Substitutions in an antibody Fv against an MD-2-related lipid-recognition protein

The target is an MD-2-related lipid-recognition domain-containing protein from the repleta group: MSIYYWLIIVTLATPTWSEHTRVKSIECHSFDPENIHIRSCILKPVGRGVKDVYVVIKLPKEPVTNATVRLELKHRGYDKPVLYSFTVDACRFMSASNRNILANAFYKFLKFDVYTNLNHSCPFTGELIIDHLRFDKNFNFPVRMSLGNYKLMSYWYTYNVLRITIQLNFEITA

The starting antibody Fv is: VH: DVQLQESGPSLVKPSQTLSLTCSVTGDSITIQYWSWIRKFPGNRLEYMGFVDYDGGAYYNPSLKSRISITRDTSKNQYYLDLNSVTTEDTATYYCANLLLDYWGQGTLVTVSA VL: DIVLTQSPATLSVTPGNSVSLSCRASQSVYSNLHWYQQKSHESPRLLIKYASTLESGIPSRFSGSGSGTDFTLSINSVETEDFGMYFCQQTDSDPLTFGGGTKLEIK

HC and LC mark the antibody's heavy and light chains, each numbered sequentially; unprefixed residues are the target's. The LC starts against a strand from Leu83 to Thr87, nearby Arg92 and the Asn98–Asn100 loop. The HC covers a helical face from Ile101 to Phe109 and a loop bearing Pro142 and Arg144. All structures and binding outcomes here are computed predictions, not measurements.

Step 1 is HC Q32S + HC Y53M + LC K49F. Initially HC Gln32 rests on Arg144, HC Tyr53 lies against Phe109 and Pro142, and LC Lys49 hydrogen-bonds to the Leu83 backbone. Together the substitutions hurt predicted binding badly. No reliable pose emerges, so lost aromatic packing and a lost hydrogen bond are only possible causes.

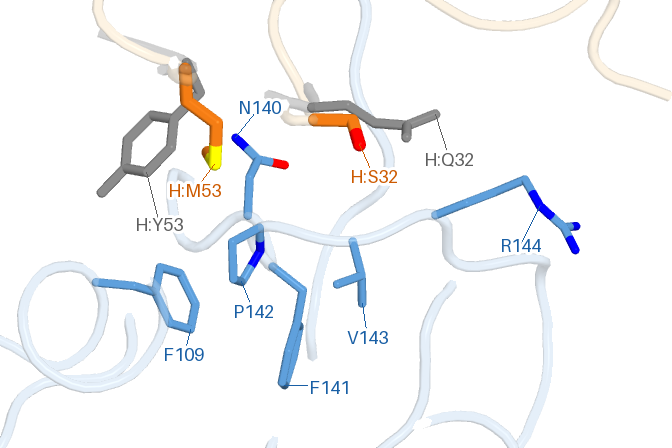
HC Y53M + HC Q32S near Phe109, Pro142 and Arg144, with old side chains gray, new ones orange and target residues blue. Dashes in these pictures mark polar contacts in a single prediction; only those that persist from model to model count as bonds in the text.

Step 2, again from the start, is HC Y33D + LC K49E + LC L96A. HC Tyr33 touches Ala105 and Pro142, LC Lys49 bonds to Leu83, and LC Leu96 meets Ile101. The prediction comes out worse. In an altered pose, HC Asp33 lies on Ile101, LC Glu49 grazes Tyr84 and LC Ala96 has no lasting contact. Removing nonpolar cover from the helix may contribute.

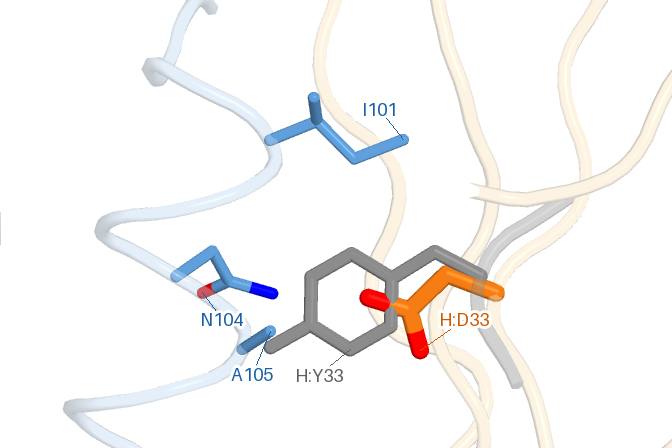
HC Y33D near Ile101 and Ala105, with the old binder laid onto the new pose.

Step 3 is LC T53V + LC D94S. LC Thr53 skims Val82, while LC Asp94, in CDR-L3, pairs backbones with Asn98 and Arg99 and leans on Asn98 and Ile101. With both introduced, the Fv becomes a tighter predicted binder and the current lead. LC Val53 still only skims Val82. LC Ser94 keeps the pairing, leaves Ile101 and adds a hydrogen bond to the Arg99 backbone. A small neutral residue may suit this loop, though neither substitution is tested alone.

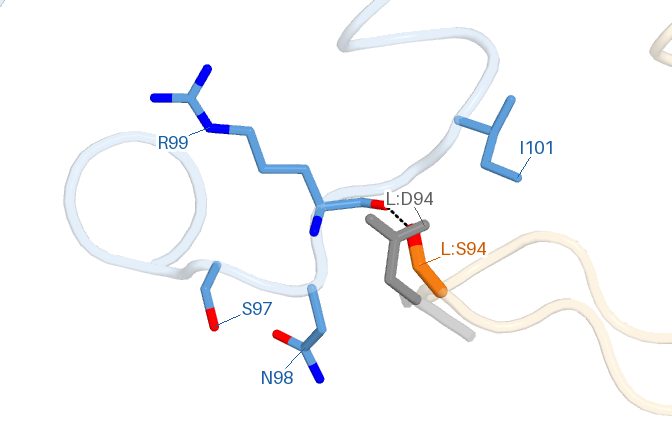
LC D94S beside Asn98, Arg99 and Ile101.

Step 4 is LC T91A + LC D92F + LC S93T. LC Thr91 and LC Asp92 hydrogen-bond through their backbones to Asn100, the aspartate also forms a salt bridge with Arg92, and LC Ser93 brushes the loop. Computed affinity falls sharply, and the complex cannot be placed with confidence. Denying Arg92 its countercharge is one plausible cause.

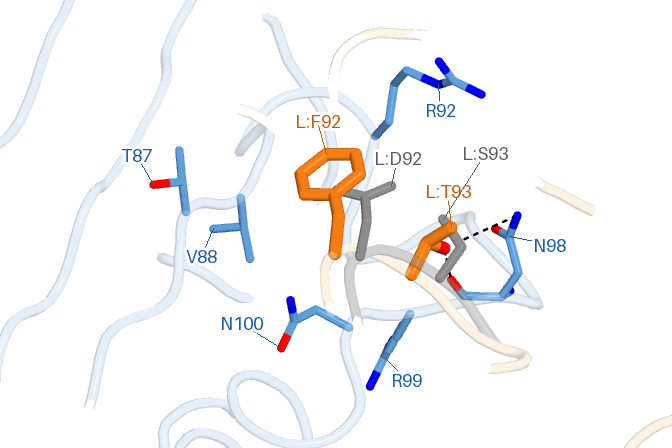
LC D92F + LC S93T near Arg92, Asn98 and Asn100.

Step 5 is HC I31R + LC Y30F, in each chain's first CDR. HC Ile31 hardly reaches Phe141, and LC Tyr30 lies on Thr87 and Asp89. The pair helps predicted binding and is carried forward. HC Arg31 stacks against Trp17 and forms a salt bridge with Glu19, while LC Phe30 adds Val88. Elsewhere HC Tyr53 leaves Phe109, and LC Ser94 trades its extra hydrogen bond for Ile101 contact. The new charge pair, fuller strand packing or both could explain the gain.

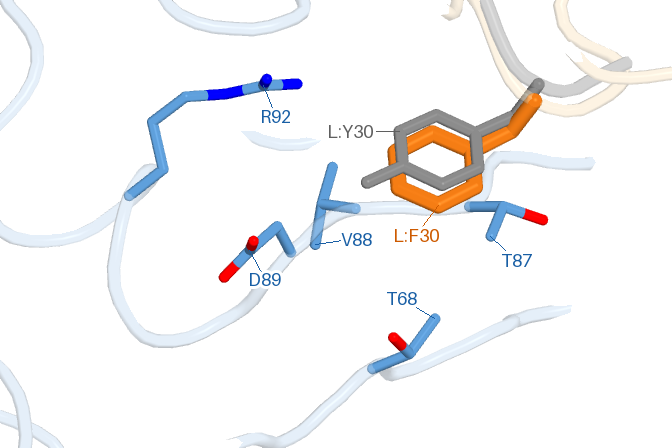
LC Y30F beside Thr87, Val88 and Asp89.

Step 6 is LC D92H + LC L96F, replacing the partner of Arg92 and a leucine against Ile101. The computed verdict is far worse, with no trustworthy pose. Histidine cannot supply the negative charge, and phenylalanine may crowd Ile101; either could be responsible.

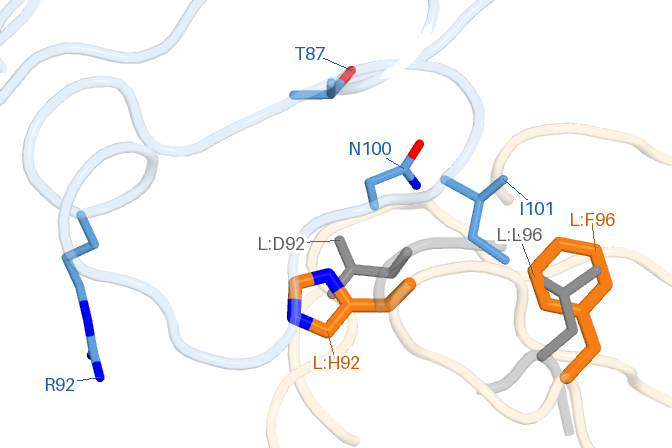
LC D92H + LC L96F near Arg92, Asn100 and Ile101.

Step 7 is HC L98F + HC L99N, in CDR-H3. HC Leu98 touches Ile101, and HC Leu99 touches Tyr84 and Leu102. Once changed, the Fv is predicted to bind neither more tightly nor more weakly, so the current lead stays. HC Phe98 adds Leu102 and Ala105, HC Asn99 keeps only Tyr84, and hydrogen bonds appear elsewhere to Pro142 and Arg92. These richer contacts do not explain the flat result.

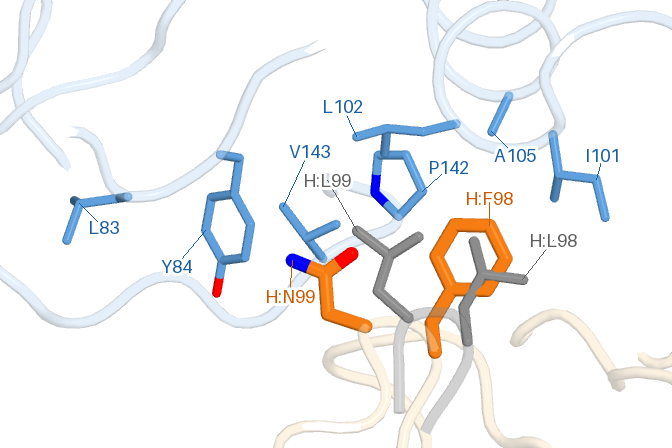
HC L98F + HC L99N among Tyr84, Ile101, Leu102 and Ala105.

Step 8 is HC Q32Y + LC F30N + LC S94Y. HC Gln32 touches Arg144, LC Phe30 spans Thr87 to Asp89, and LC Ser94 pairs with Asn98 and Arg99. Predicted affinity drops steeply. HC Tyr32 spreads over Pro142 to Arg144 and HC Asp52 gains a salt bridge with Lys108, but LC Asn30 keeps only Thr87 and LC Tyr94 loses the backbone pairing. The LC losses probably dominate.

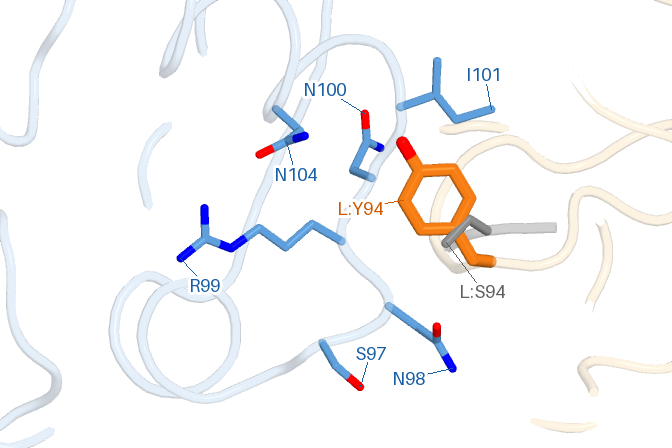
LC S94Y beside Asn98, Arg99 and Ile101.

Step 9 is HC S28F + LC F30Y + LC S94T. HC Ser28 touches Trp17, while the LC residues hold the strand and loop as before. The set neither helps nor hurts modelled binding and is dropped. HC Phe28 stays on Trp17, LC Tyr30 holds only Thr87, and HC Tyr53 regains Phe109. LC Thr94 preserves the backbone pairing, suggesting that small side chains fit there.

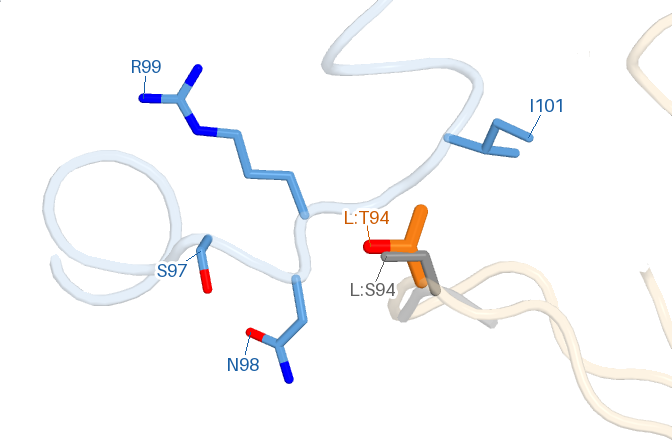
LC S94T beside Asn98, Arg99 and Ile101.

Step 10 is LC Y50D. This CDR-L2 tyrosine covers Val82, Tyr84 and Ser85 and hydrogen-bonds to the Ser85 backbone. The prediction is worse. LC Asp50 bonds to Ser85 and forms a salt bridge with Arg70, but the packing disappears and LC Phe30 slips off Val88. New polar contacts apparently cannot repay the lost nonpolar surface.

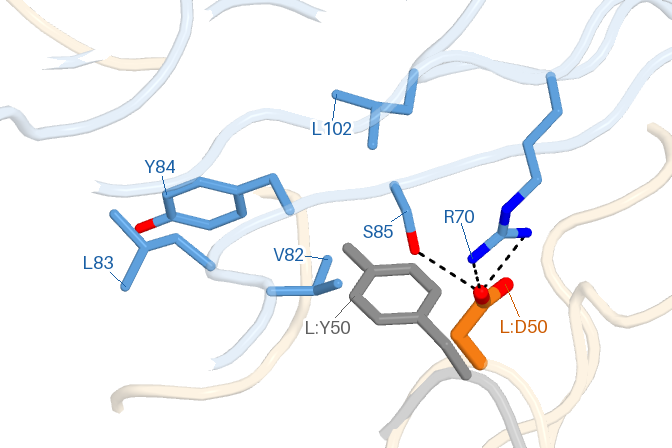
LC Y50D near Arg70, Val82, Tyr84 and Ser85.

Step 11 is LC S31E, at a CDR-L1 position with no persistent target contact. With glutamate in place, the Fv is expected to bind about as well, and the current lead stands. LC Glu31 merely grazes Thr87, so its charge seems to find no partner.

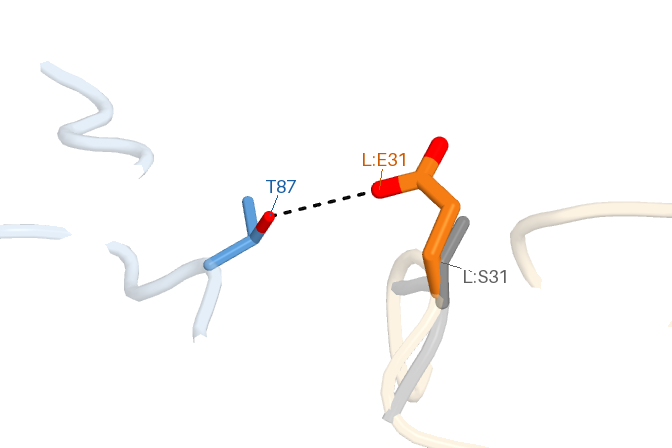
LC S31E near Thr87.

Step 12 is HC L99T, replacing the leucine against Tyr84 and Leu102. Computed affinity rises, making this the current lead. HC Thr99 retains only Tyr84, while HC Tyr102 now meets Arg144. The shorter, branched side chain may let CDR-H3 settle differently, since its own contacts do not explain the gain.

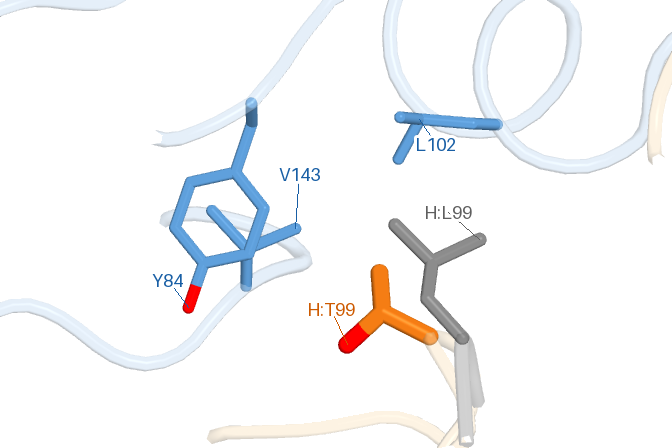
HC L99T among Tyr84, Leu102 and Val143.

Step 13 is HC S28F + HC D101E. HC Ser28 now has no stable contact, and HC Asp101 just reaches Tyr84. The pair leaves predicted binding about the same and is not kept. HC Phe28 brushes Pro15 and Trp17, and HC Glu101 rests on Tyr84 and hydrogen-bonds to it. The cost of desolvating a carboxylate may offset that bond.

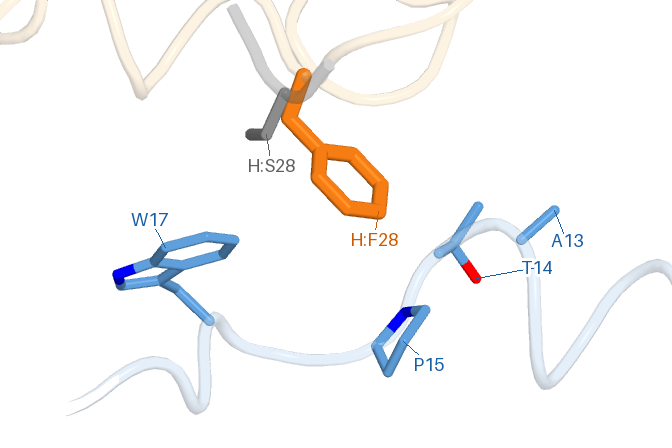
HC S28F near Pro15 and Trp17.

Step 14 is HC T30S + LC Y50I. HC Thr30 has no regular target partner, and LC Tyr50 covers Val82, Tyr84 and Ser85. The computed verdict is no real difference, so the current lead stays. HC Ser30 remains unengaged, and LC Ile50 holds Val82 and Ser85 without the hydrogen bond. HC Thr99 gains Leu102 as HC Tyr53 loses Pro142. Set beside the aspartate result, this suggests that LC position 50 mainly needs nonpolar bulk.

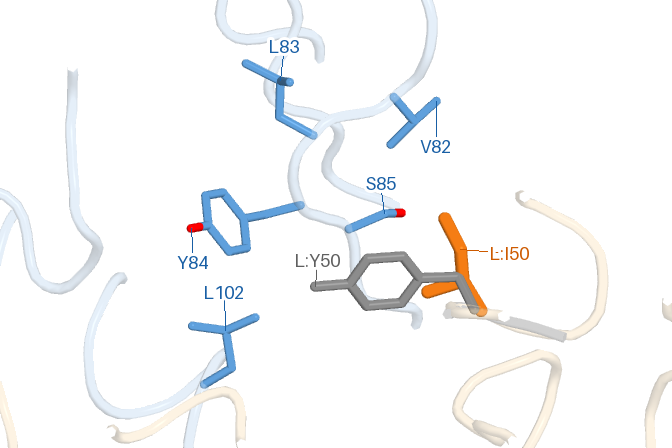
LC Y50I beside Val82, Tyr84 and Ser85.

Step 15 is HC Q32Y + LC V29I + LC L33F. HC Gln32 rests on Arg144, and neither LC residue steadily touches the target. So modified, the Fv becomes a tighter predicted binder and the current lead. HC Tyr32 covers Pro142, Val143 and Arg144, while HC Tyr53 gives up Pro142. The ring's broad contact is a likely contributor, which would fit LC damage masking it in step 8. LC Ile29 and LC Phe33 stay off the target but could help by shaping their loop.

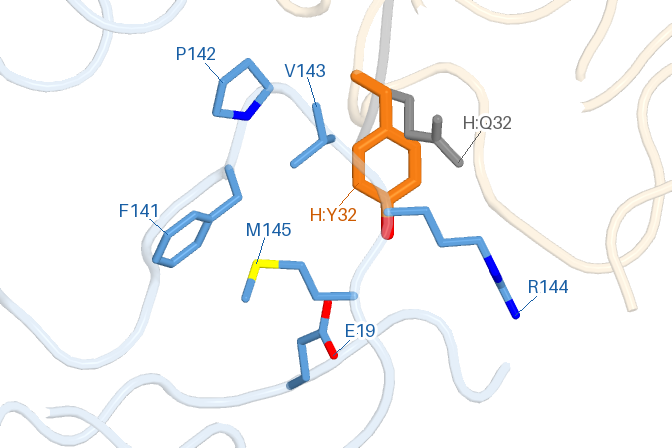
HC Q32Y beside Pro142, Val143 and Arg144.

Step 16 is LC F30W + LC N32R. LC Phe30 lies across Thr68 and Thr87 to Asp89, and LC Asn32 hydrogen-bonds to the Thr87 backbone. Predicted affinity goes far down, leaving no dependable pose. The larger side chains may not fit against the strand.

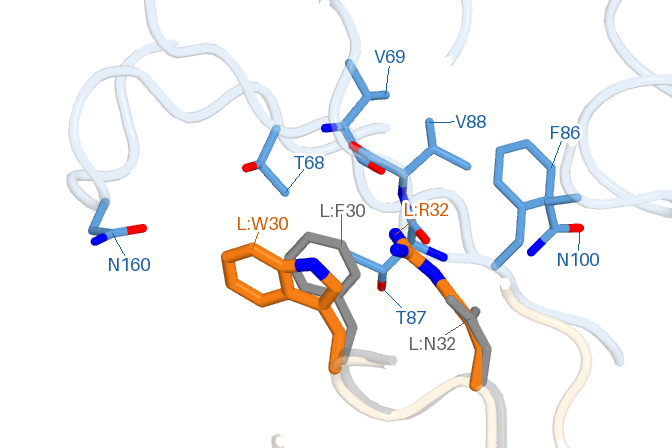
LC N32R + LC F30W near Thr68, Thr87 and Val88, with the variant laid onto the earlier design's pose.

The best design comes from step 15 and is predicted to bind far better than the start. It carries HC I31R + Q32Y + L99T and LC V29I + Y30F + L33F + T53V + D94S: VH: DVQLQESGPSLVKPSQTLSLTCSVTGDSITRYYWSWIRKFPGNRLEYMGFVDYDGGAYYNPSLKSRISITRDTSKNQYYLDLNSVTTEDTATYYCANLTLDYWGQGTLVTVSA VL: DIVLTQSPATLSVTPGNSVSLSCRASQSIFSNFHWYQQKSHESPRLLIKYASVLESGIPSRFSGSGSGTDFTLSINSVETEDFGMYFCQQTDSSPLTFGGGTKLEIK

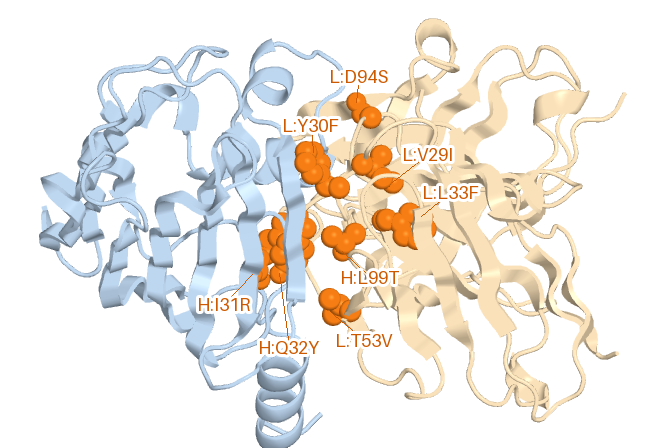
The whole final complex, target pale blue and binder pale orange, with side chains that differ from the start as orange spheres.

Along the target's strand, the predictions favor phenylalanine at LC 30 and tyrosine or isoleucine at LC 50, with LC Asn32 and LC Lys49 bonding to the target backbone. Around the Asn98 loop, they favor LC Asp92 facing Arg92 and a small residue such as serine at LC 94. Ile101 appears to want nonpolar cover from HC Phe50, HC Leu98 and LC Leu96. The preferred HC also sets arginine at 31 against Glu19, tyrosine at 32 across Pro142 to Arg144, and threonine at 99 on Tyr84, though only the threonine's benefit is isolated.

The predictions argue against aspartate at LC 50, and against combinations that remove the LC 92 charge, strip the aromatic rings from HC 33 or HC 53, or put bulky residues at LC 32 or LC 94, where the antibody meets the target's backbone.